Side-chain swaps in a nanobody designed against a putative HTH-type transcriptional regulator

The target is a putative HTH-type transcriptional regulator from unclassified Candidatus Omnitrophota, or possibly one domain of it.

Target sequence: MSKPSIDPRILERAAKTLKALAHPDRLRIVEELRSRERAVGELTEKLGLAQAIVSKHLAQLKRAGVLESRTDANFRYYSLANPRGMEILNCIKKSCPGGK

Starting nanobody, numbered sequentially along the chain: DVQLQESGGGLVQAGGSLRLSCAASGSISSFYMVGWWRQAPGKEREFVARILNTGYILLADSVKGRFTISIDSAENTLALQMNRLKPEDTAVYYCFAFSSDSYWGQGTQVTVSS

The two are predicted to dock like this:
Amino acid sequence: MSKPSIDPRILERAAKTLKALAHPDRLRIVEELRSRERAVGELTEKLGLAQAIVSKHLAQLKRAGVLESRTDANFRYYSLANPRGMEILNCIKKSCPGGK
Amino acid sequence: DVQLQESGGGLVQAGGSLRLSCAASGSISSFYMVGWWRQAPGKEREFVARILNTGYILLADSVKGRFTISIDSAENTLALQMNRLKPEDTAVYYCFAFSSDSYWGQGTQVTVSS
């Protein structure tokens, strides 16, 4: 079996995703979105952070393709764009003591 | 264990249409999200479309207005209607489903000739 090689373009996209996830609050946001979409106000309440801080994190995650947003009845909802971000988080949790 | 099986791929002329289907061994409506990715030769797998369990749809910009994603509850299938196909849409199309884990189909080839 030849040694593995990784397409440089894959590495660039993975790095962008990892950089976007490299913050405790952004990891918490992804975790809160693991089972359903949530409004910005709900995320703010759950994280216990100022709305400006949460909104900045959400924009960073969306720009990186981790999250997507929609507007309904004057509320903005965020969701996972695809499973990629949660798969990364699950991998981290599996590698740590007590992770499951 | 969840198994996904794609069908409906084939060869089509540019401007034509194809309808892909994805059958699941479990209830499709029970997943947080279901959708489609594709991979062209020599390119990275790219997102095409997904539906959340709330019914909200996200389509990639490159396919908006041309592709439609839907769930047929009676058939327990996920569908991708692809209209006005272009040579750039040539790829292997993969069905995926996600809740706590990700499940992927084996893929179906779509080839669009000019």

All structures and outcomes here come from computed predictions, and none reflects a measured affinity.

For this binder, a variant with glycine in place of Tyr32, aspartate in place of Tyr56 and alanine in place of Leu58 is predicted to bind less well. In the starting design, Tyr32 of CDR1 hydrogen-bonds to the backbone of target Leu33 and lies against Arg34, Ser35, Arg36 and Leu80. In CDR2, Tyr56 rests on target Arg70, and Leu58 on Glu68 and Ala81. All three replacements are smaller, which may remove too much contact surface, but no reliable complex emerges to show which matters. The starting design remains the running best.

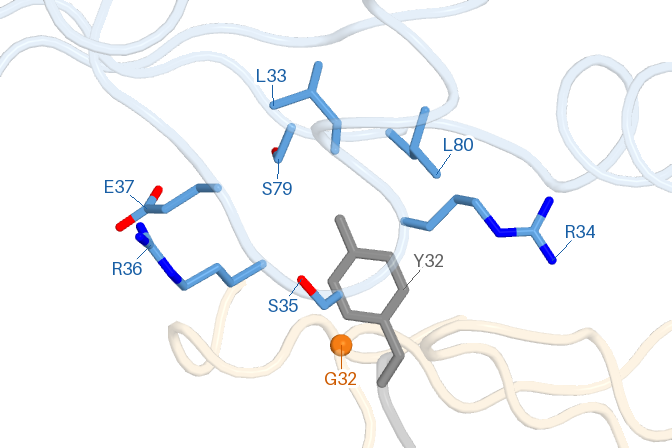
Glycine in place of binder Tyr32 near target Leu33 to Glu37 and Leu80, with the old side chain gray, the new one orange and target residues blue. Each close-up shows one of several predicted models, with close polar atoms joined by dashes; the discussion ignores those that don't recur across predictions.

When asparagine in place of Tyr56 and alanine in place of Phe98 are introduced, the modelled complex is weaker. The swaps remove one aromatic ring from target Arg70 and another, in CDR3, from target Pro83 and Met86. The variant cannot be placed with confidence, and the two effects cannot be separated.

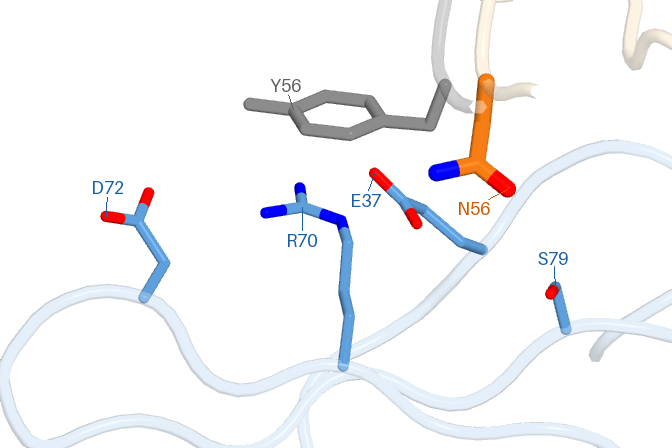
Asparagine in place of binder Tyr56, with target Glu37, Arg70, Asp72 and Ser79.

The predicted outcome of arginine in place of Tyr56 is a loss of binding. This swap stands alone, so the loss belongs to it. A neutral ring lying on target Arg70 gives way to a flexible, positively charged chain. Repulsion between the two arginines is plausible, although there is no dependable pose in which to check it.

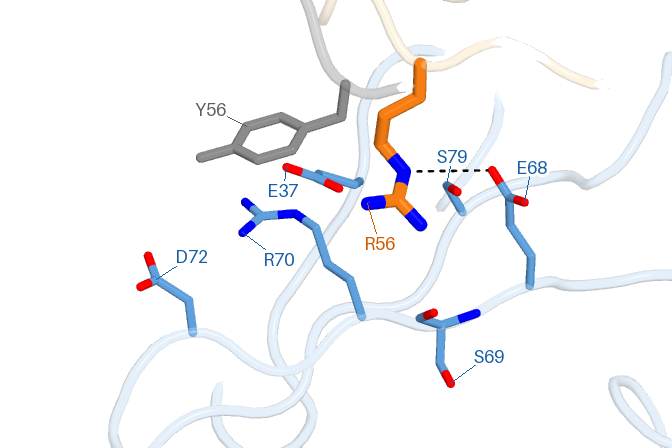
Arginine in place of binder Tyr56, with target Glu37, Glu68, Arg70 and Ser79.

A change is made to CDR1 of the binder: leucine in place of Met33. The computed outcome for binding is a decline. Methionine fits against target Leu80 and Asn82, whereas the leucine variant finds no convincing position on the target. Both side chains are hydrophobic, so shape, perhaps leucine's branching, is the likelier cause.

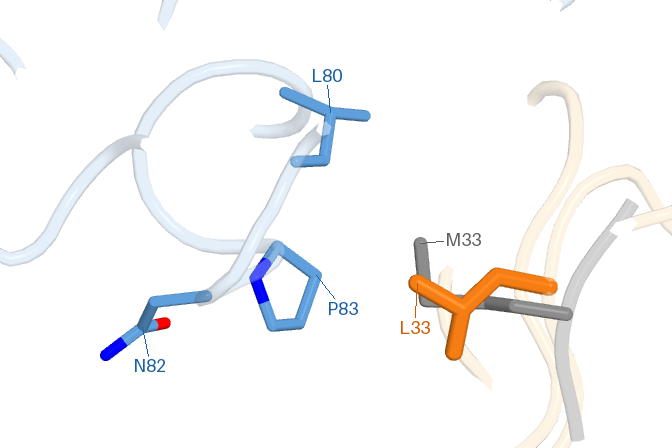
Leucine in place of binder Met33, with target Leu80, Asn82 and Pro83.

For this binder, leucine in place of Ser100 in CDR3 is predicted to be roughly binding-neutral. The backbone at this position gives up a hydrogen bond to target Asn90, while the leucine settles against target Arg34, whose long side chain offers some nonpolar surface. Loss and gain may cancel, and the swap is not kept.

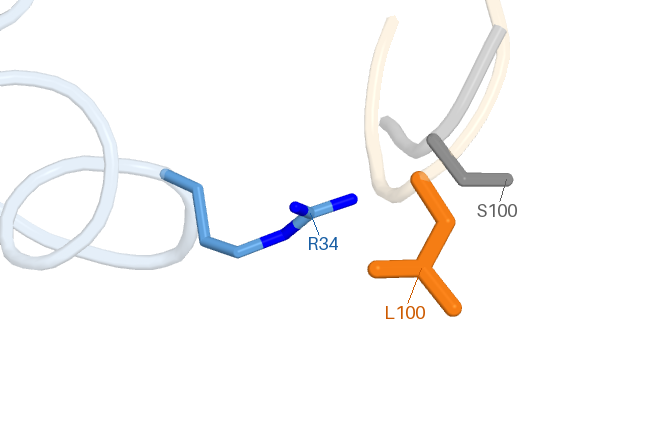
Leucine in place of binder Ser100, with target Arg34.

When glycine in place of Tyr32, phenylalanine in place of Leu58 and alanine in place of Phe98 are introduced, the predicted complex is about as tight as the running best. Gly32 only grazes target Ser35, Phe58 touches Glu68 but not Ala81, and Ala98 keeps Met86 but not Pro83.

The nanobody also shifts. Its Met33 leaves target Leu80 and Asn82, its Trp37 moves from Arg84 to Pro83, its Leu52 reaches Ser79, and its Ser100 backbone bonds to Arg34. These new contacts may offset the losses. The earlier variants with Gly32 or Ala98 both replaced Tyr56, which hints that position 56 contributed to their decline. The starting design stays in place.

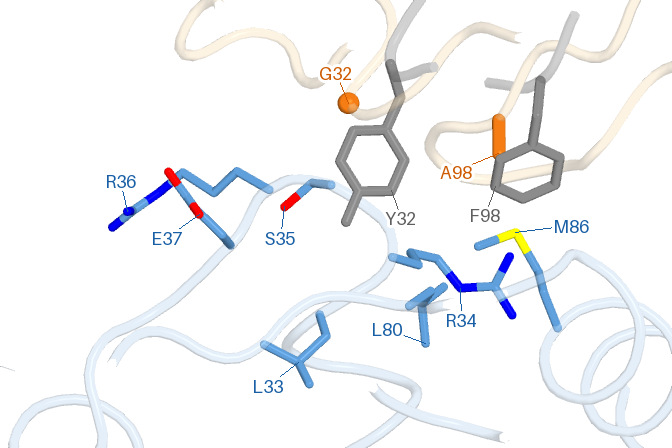
Glycine in place of binder Tyr32 and alanine in place of Phe98, with target Leu33 to Glu37, Leu80 and Met86.

The outcome of arginine in place of Tyr56, arginine in place of Leu58 and aspartate in place of Ser102 is a loss in predicted engagement, with no reliable pose. Arg56 is already unfavorable alone. Arg58 adds charge where leucine met target Glu68 and Ala81, and Asp102 puts an acid where a CDR3 serine hydrogen-bonded to the acidic target Glu87. Neither addition can be judged separately.

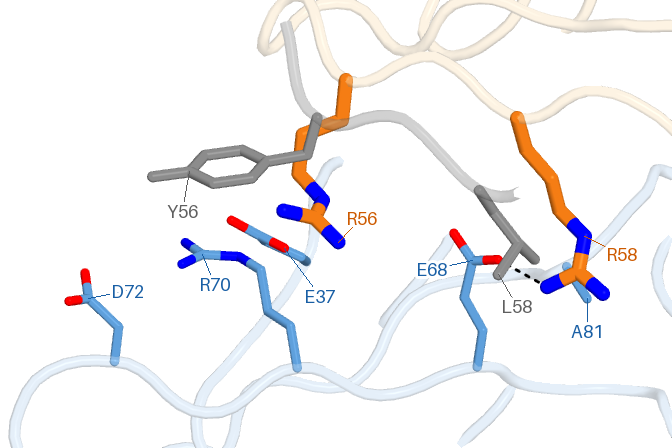
Arginines in place of binder Tyr56 and Leu58, with target Glu37, Glu68, Arg70 and Ala81.

Two changes are made to the binder: serine in place of Tyr56 and arginine in place of Leu58. The computed outcome for binding is a decline, and the arrangement of the complex is uncertain. Serine is probably too short to cover target Arg70 as the ring does. Arginine could in principle pair with target Glu68, but any such benefit does not rescue the variant.

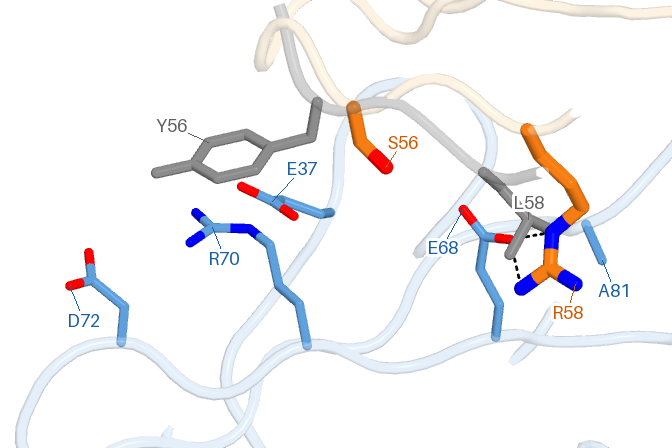
Serine in place of binder Tyr56 and arginine in place of Leu58, with target Glu37, Glu68, Arg70 and Ala81.

For this binder, aspartate in place of Ser99 in CDR3 is predicted to help binding. The serine has no consistent contact, and the aspartate only brushes target Arg34 and Ser35, while binder Phe98 gains a contact with target Leu80. A negative charge may suit a target loop that carries Arg34 and Arg36, though no salt bridge appears. This variant becomes the running best.

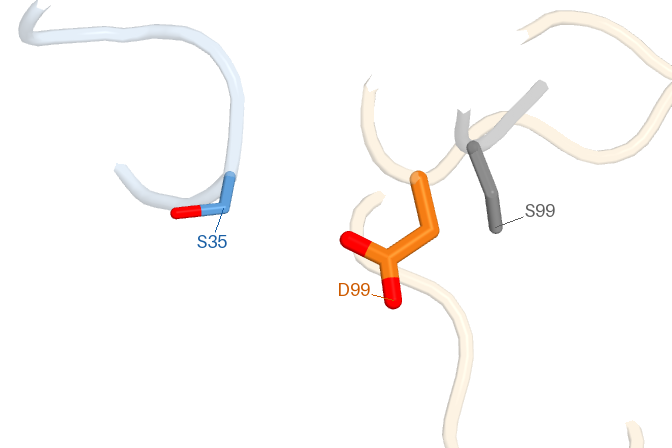
Aspartate in place of binder Ser99, with target Ser35.

When valine in place of Met33 and threonine in place of Asp101 are introduced, the modelled complex is much weaker and has no trustworthy pose. Asp101, in CDR3, only skims target Asn90, whereas Met33 sits on Leu80 and Asn82. The short, branched valine is the natural suspect given the leucine result, but the loss of a negative charge may also count.

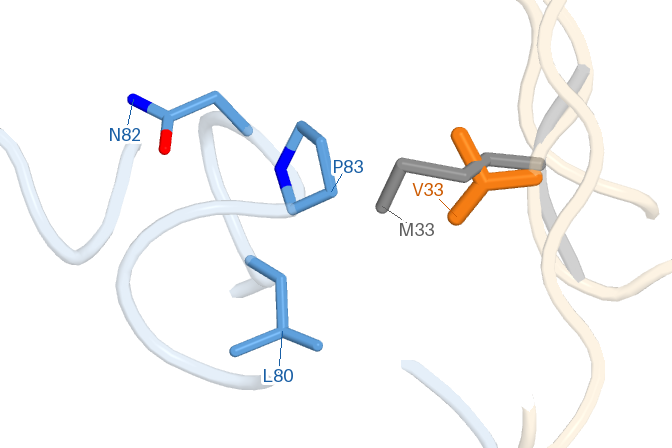
Valine in place of binder Met33, with target Leu80, Asn82 and Pro83.

The predicted outcome of asparagine in place of Ser100 is essentially no change in binding. In the running best, Ser100 pairs backbone to backbone with target Arg34. Asparagine instead bonds to Arg34 through its side chain and to target Asn90 through its backbone. This looks like an even exchange of polar contacts, and the serine stays.

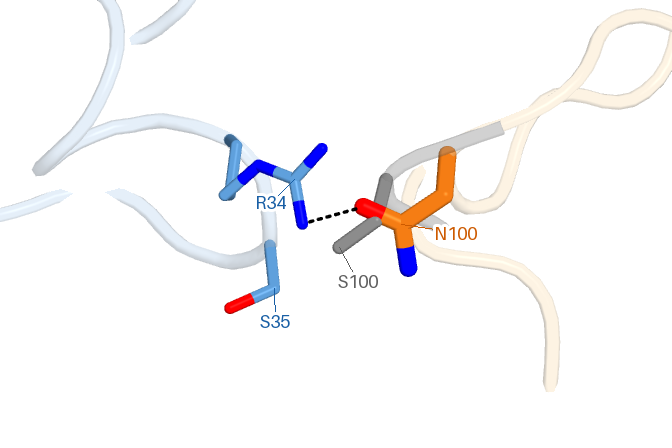
Asparagine in place of binder Ser100, with target Arg34 and Ser35.

Two changes are made to CDR1 of the binder: isoleucine in place of Phe31 and phenylalanine in place of Met33. The computed outcome for binding is little change. Position 31 has no steady contact before or after. Phe33 keeps target Leu80 and Asn82 and adds Pro83, so a flat ring evidently fits here. Binder Leu52 also reaches target Ser79, and the Ser100 backbone gains a bond to Arg34. The extra contacts bring no clear benefit, and the pair is not adopted.

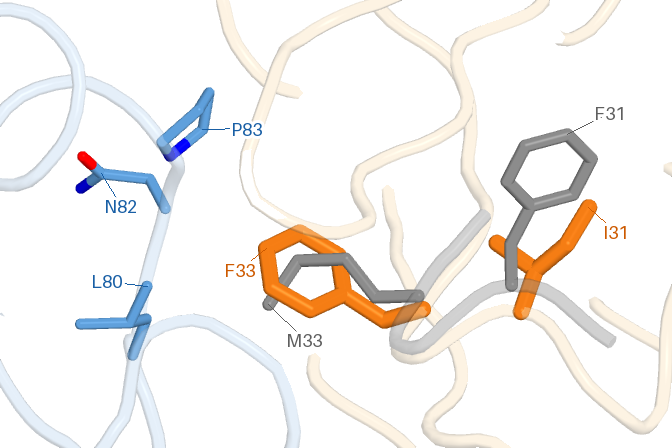
Isoleucine in place of binder Phe31 and phenylalanine in place of Met33, with target Leu80, Asn82 and Pro83.

For this binder, arginine in place of Tyr56 with isoleucine in place of Leu58 is predicted to hinder binding severely. No dependable complex is obtained. A positive charge is again set beside target Arg70, which may account for much of the loss. Isoleucine changes only the branching of the side chain facing target Glu68 and Ala81, and its share is unknown.

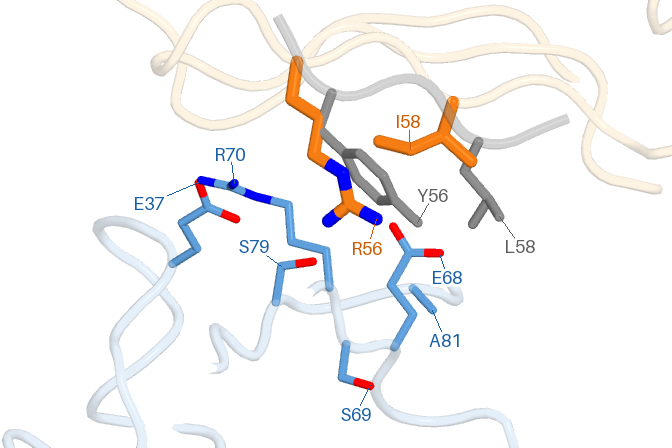
Arginine in place of binder Tyr56 and isoleucine in place of Leu58, with target Glu68, Arg70, Ser79 and Ala81.

When histidine in place of Tyr56, valine in place of Phe98 and asparagine in place of Ser100 are introduced, the predicted complex is tighter. Histidine keeps a ring against target Arg70 and adds a hydrogen bond to it. Valine releases target Leu80 but holds Pro83 and Met86. Asn100 retains the backbone pairing with target Arg34 and makes a further bond to it from its own backbone.

Binder Trp104, in the framework, now touches target Pro83 and Glu87 and hydrogen-bonds to the latter, perhaps because the smaller valine lets it approach. Asn100 alone was neutral, so the gain probably involves the other swaps, but neither is isolated. All three enter the running best.

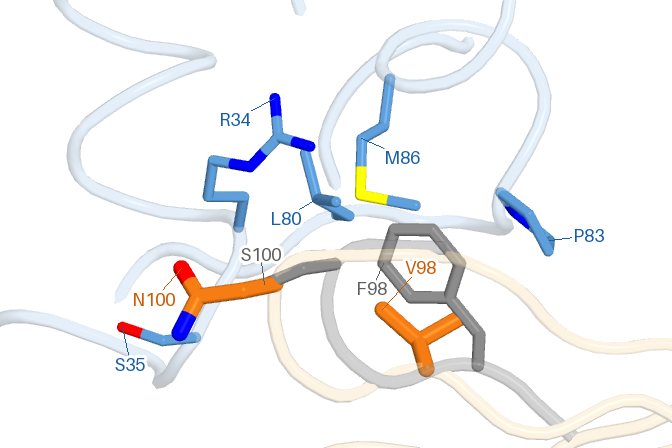
Valine in place of binder Phe98 and asparagine in place of Ser100, with target Arg34, Ser35, Leu80, Pro83 and Met86.

The outcome of isoleucine in place of Phe31 and phenylalanine in place of Met33, now on this background, is a large improvement in predicted engagement. Ile31 still makes no steady contact, and Phe33 covers target Leu80 and Asn82 as methionine did. Binder Tyr32 and Leu52 both close onto target Ser79, while Trp104 loses its packing against Glu87 but keeps the hydrogen bond.

These modest changes do not fully explain so large a gain. The same pair was neutral earlier, so its value depends on the rest of the binder. Possibly a ring at position 33 sits better once the ring at 98, which also touched target Leu80, is gone. Both swaps are carried forward.

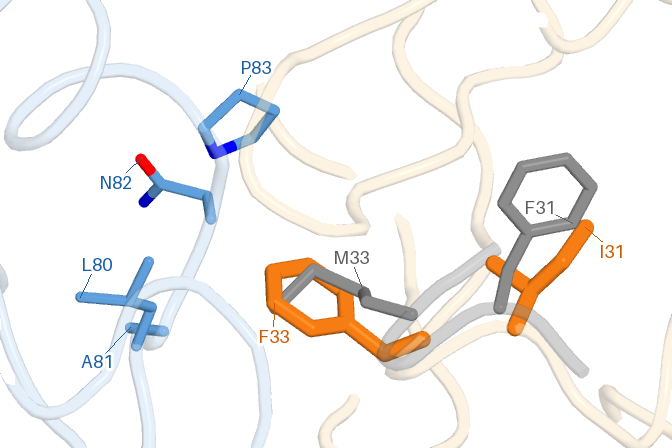
Isoleucine in place of binder Phe31 and phenylalanine in place of Met33, with target Leu80 to Pro83.

Two changes are made to the binder: tyrosine in place of Leu52 in CDR2 and tryptophan in place of Phe96 in CDR3. The computed outcome for binding is a steep decline. Leu52 lies against target Ser79 and Phe96 against Pro83, and both replacements are larger. Crowding at either site is plausible, but without a reliable pose it remains conjecture.

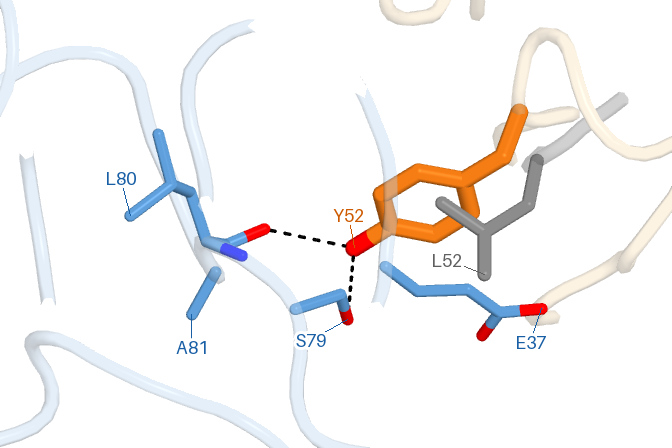
Tyrosine in place of binder Leu52, with target Glu37, Ser79, Leu80 and Ala81.

For this binder, phenylalanine in place of Tyr32 with arginine in place of Asn100 is predicted to hinder binding greatly. In the running best, Tyr32 hydrogen-bonds to the backbones of target Leu33 and Leu80. Lacking the hydroxyl, phenylalanine loses both bonds and its packing on Leu33, Ser79 and Leu80, keeping only Arg34 to Arg36. Arg100 retains the backbone bonds to target Arg34 and touches Ser35, but loses the side-chain bond and brings positive charge to a basic loop. Binder Leu52 also leaves target Ser79. The missing hydroxyl is a likely contributor, though the swaps are not separated.

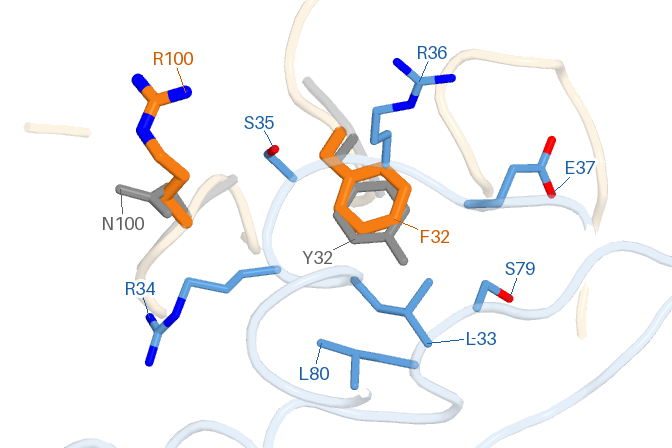
Phenylalanine in place of binder Tyr32 and arginine in place of Asn100, with target Leu33 to Glu37, Ser79 and Leu80.

When methionine in place of Val98 is introduced, the modelled complex is far weaker. The longer chain reaches target Leu80 and Asn82 as well as Pro83 and Met86, and binder Phe33 picks up target Ala81. However, binder Arg50 loses its hydrogen bond to target Ser79, Tyr32 comes away from Ser79, and Trp37 from Arg84. Methionine may intrude on the patch already occupied by Phe33 and unseat its neighbors, so that a side chain touching more of the target gives a poorer overall fit.

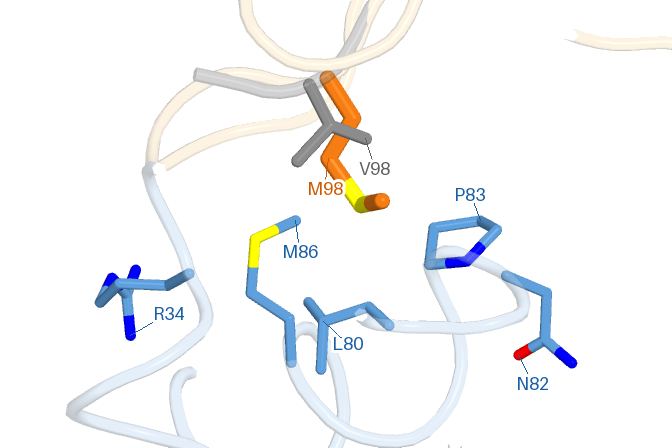
Methionine in place of binder Val98, with target Arg34, Leu80, Asn82, Pro83 and Met86.

The best design overall carries Ile31, Phe33, His56, Val98, Asp99 and Asn100. It is predicted to bind far better than the starting nanobody, and its interface is modelled with confidence.

Final sequence: DVQLQESGGGLVQAGGSLRLSCAASGSISSIYFVGWWRQAPGKEREFVARILNTGHILLADSVKGRFTISIDSAENTLALQMNRLKPEDTAVYYCFAVDNDSYWGQGTQVTVSS

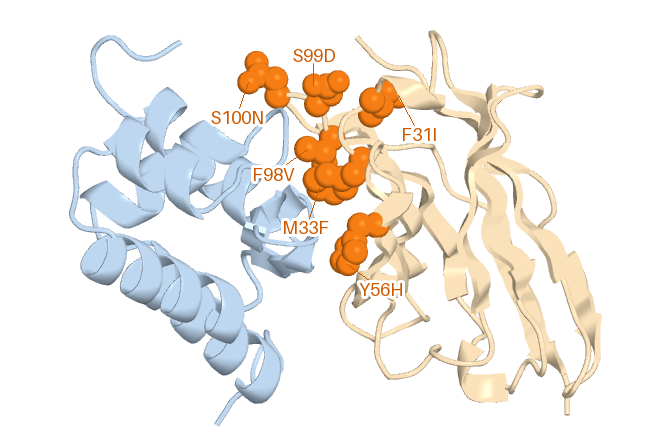
The whole final complex, with the target pale blue, the binder pale orange and the side chains that differ from the start as orange spheres.

The predictions favor a binder that covers target Ser79 to Glu87 with closely fitted, mostly nonpolar side chains. Phe33 lies on Leu80 and Asn82, the compact Val98 on Pro83 and Met86, and Leu52 on Ser79, supported by Phe96 and the framework residues Trp37, Phe47 and Trp104. Hydrogen bonds appear to anchor this patch: binder Tyr32 to the backbones of target Leu33 and Leu80, Arg50 to Ser79 and the backbones of Leu80 and Ala81, and Ser102 and Trp104 to Glu87. At the edges, binder Thr54 bonds to target Glu37, Leu58 rests on Glu68 and Ala81, and Glu44 forms a salt bridge with Arg13.

Against target Arg70, the predictions favor a ring at binder position 56, either tyrosine or histidine. Near target Arg34, they favor aspartate at 99 and accept several uncharged residues at 100. They disfavor arginine at 56, leucine at 33 and, beside Phe33, methionine at 98. Less certainly, because these swaps came with others, they argue against small polar residues at 56, valine at 33, arginine at 58 or 100, extra bulk at 52 or 96, and removal of the Tyr32 hydroxyl.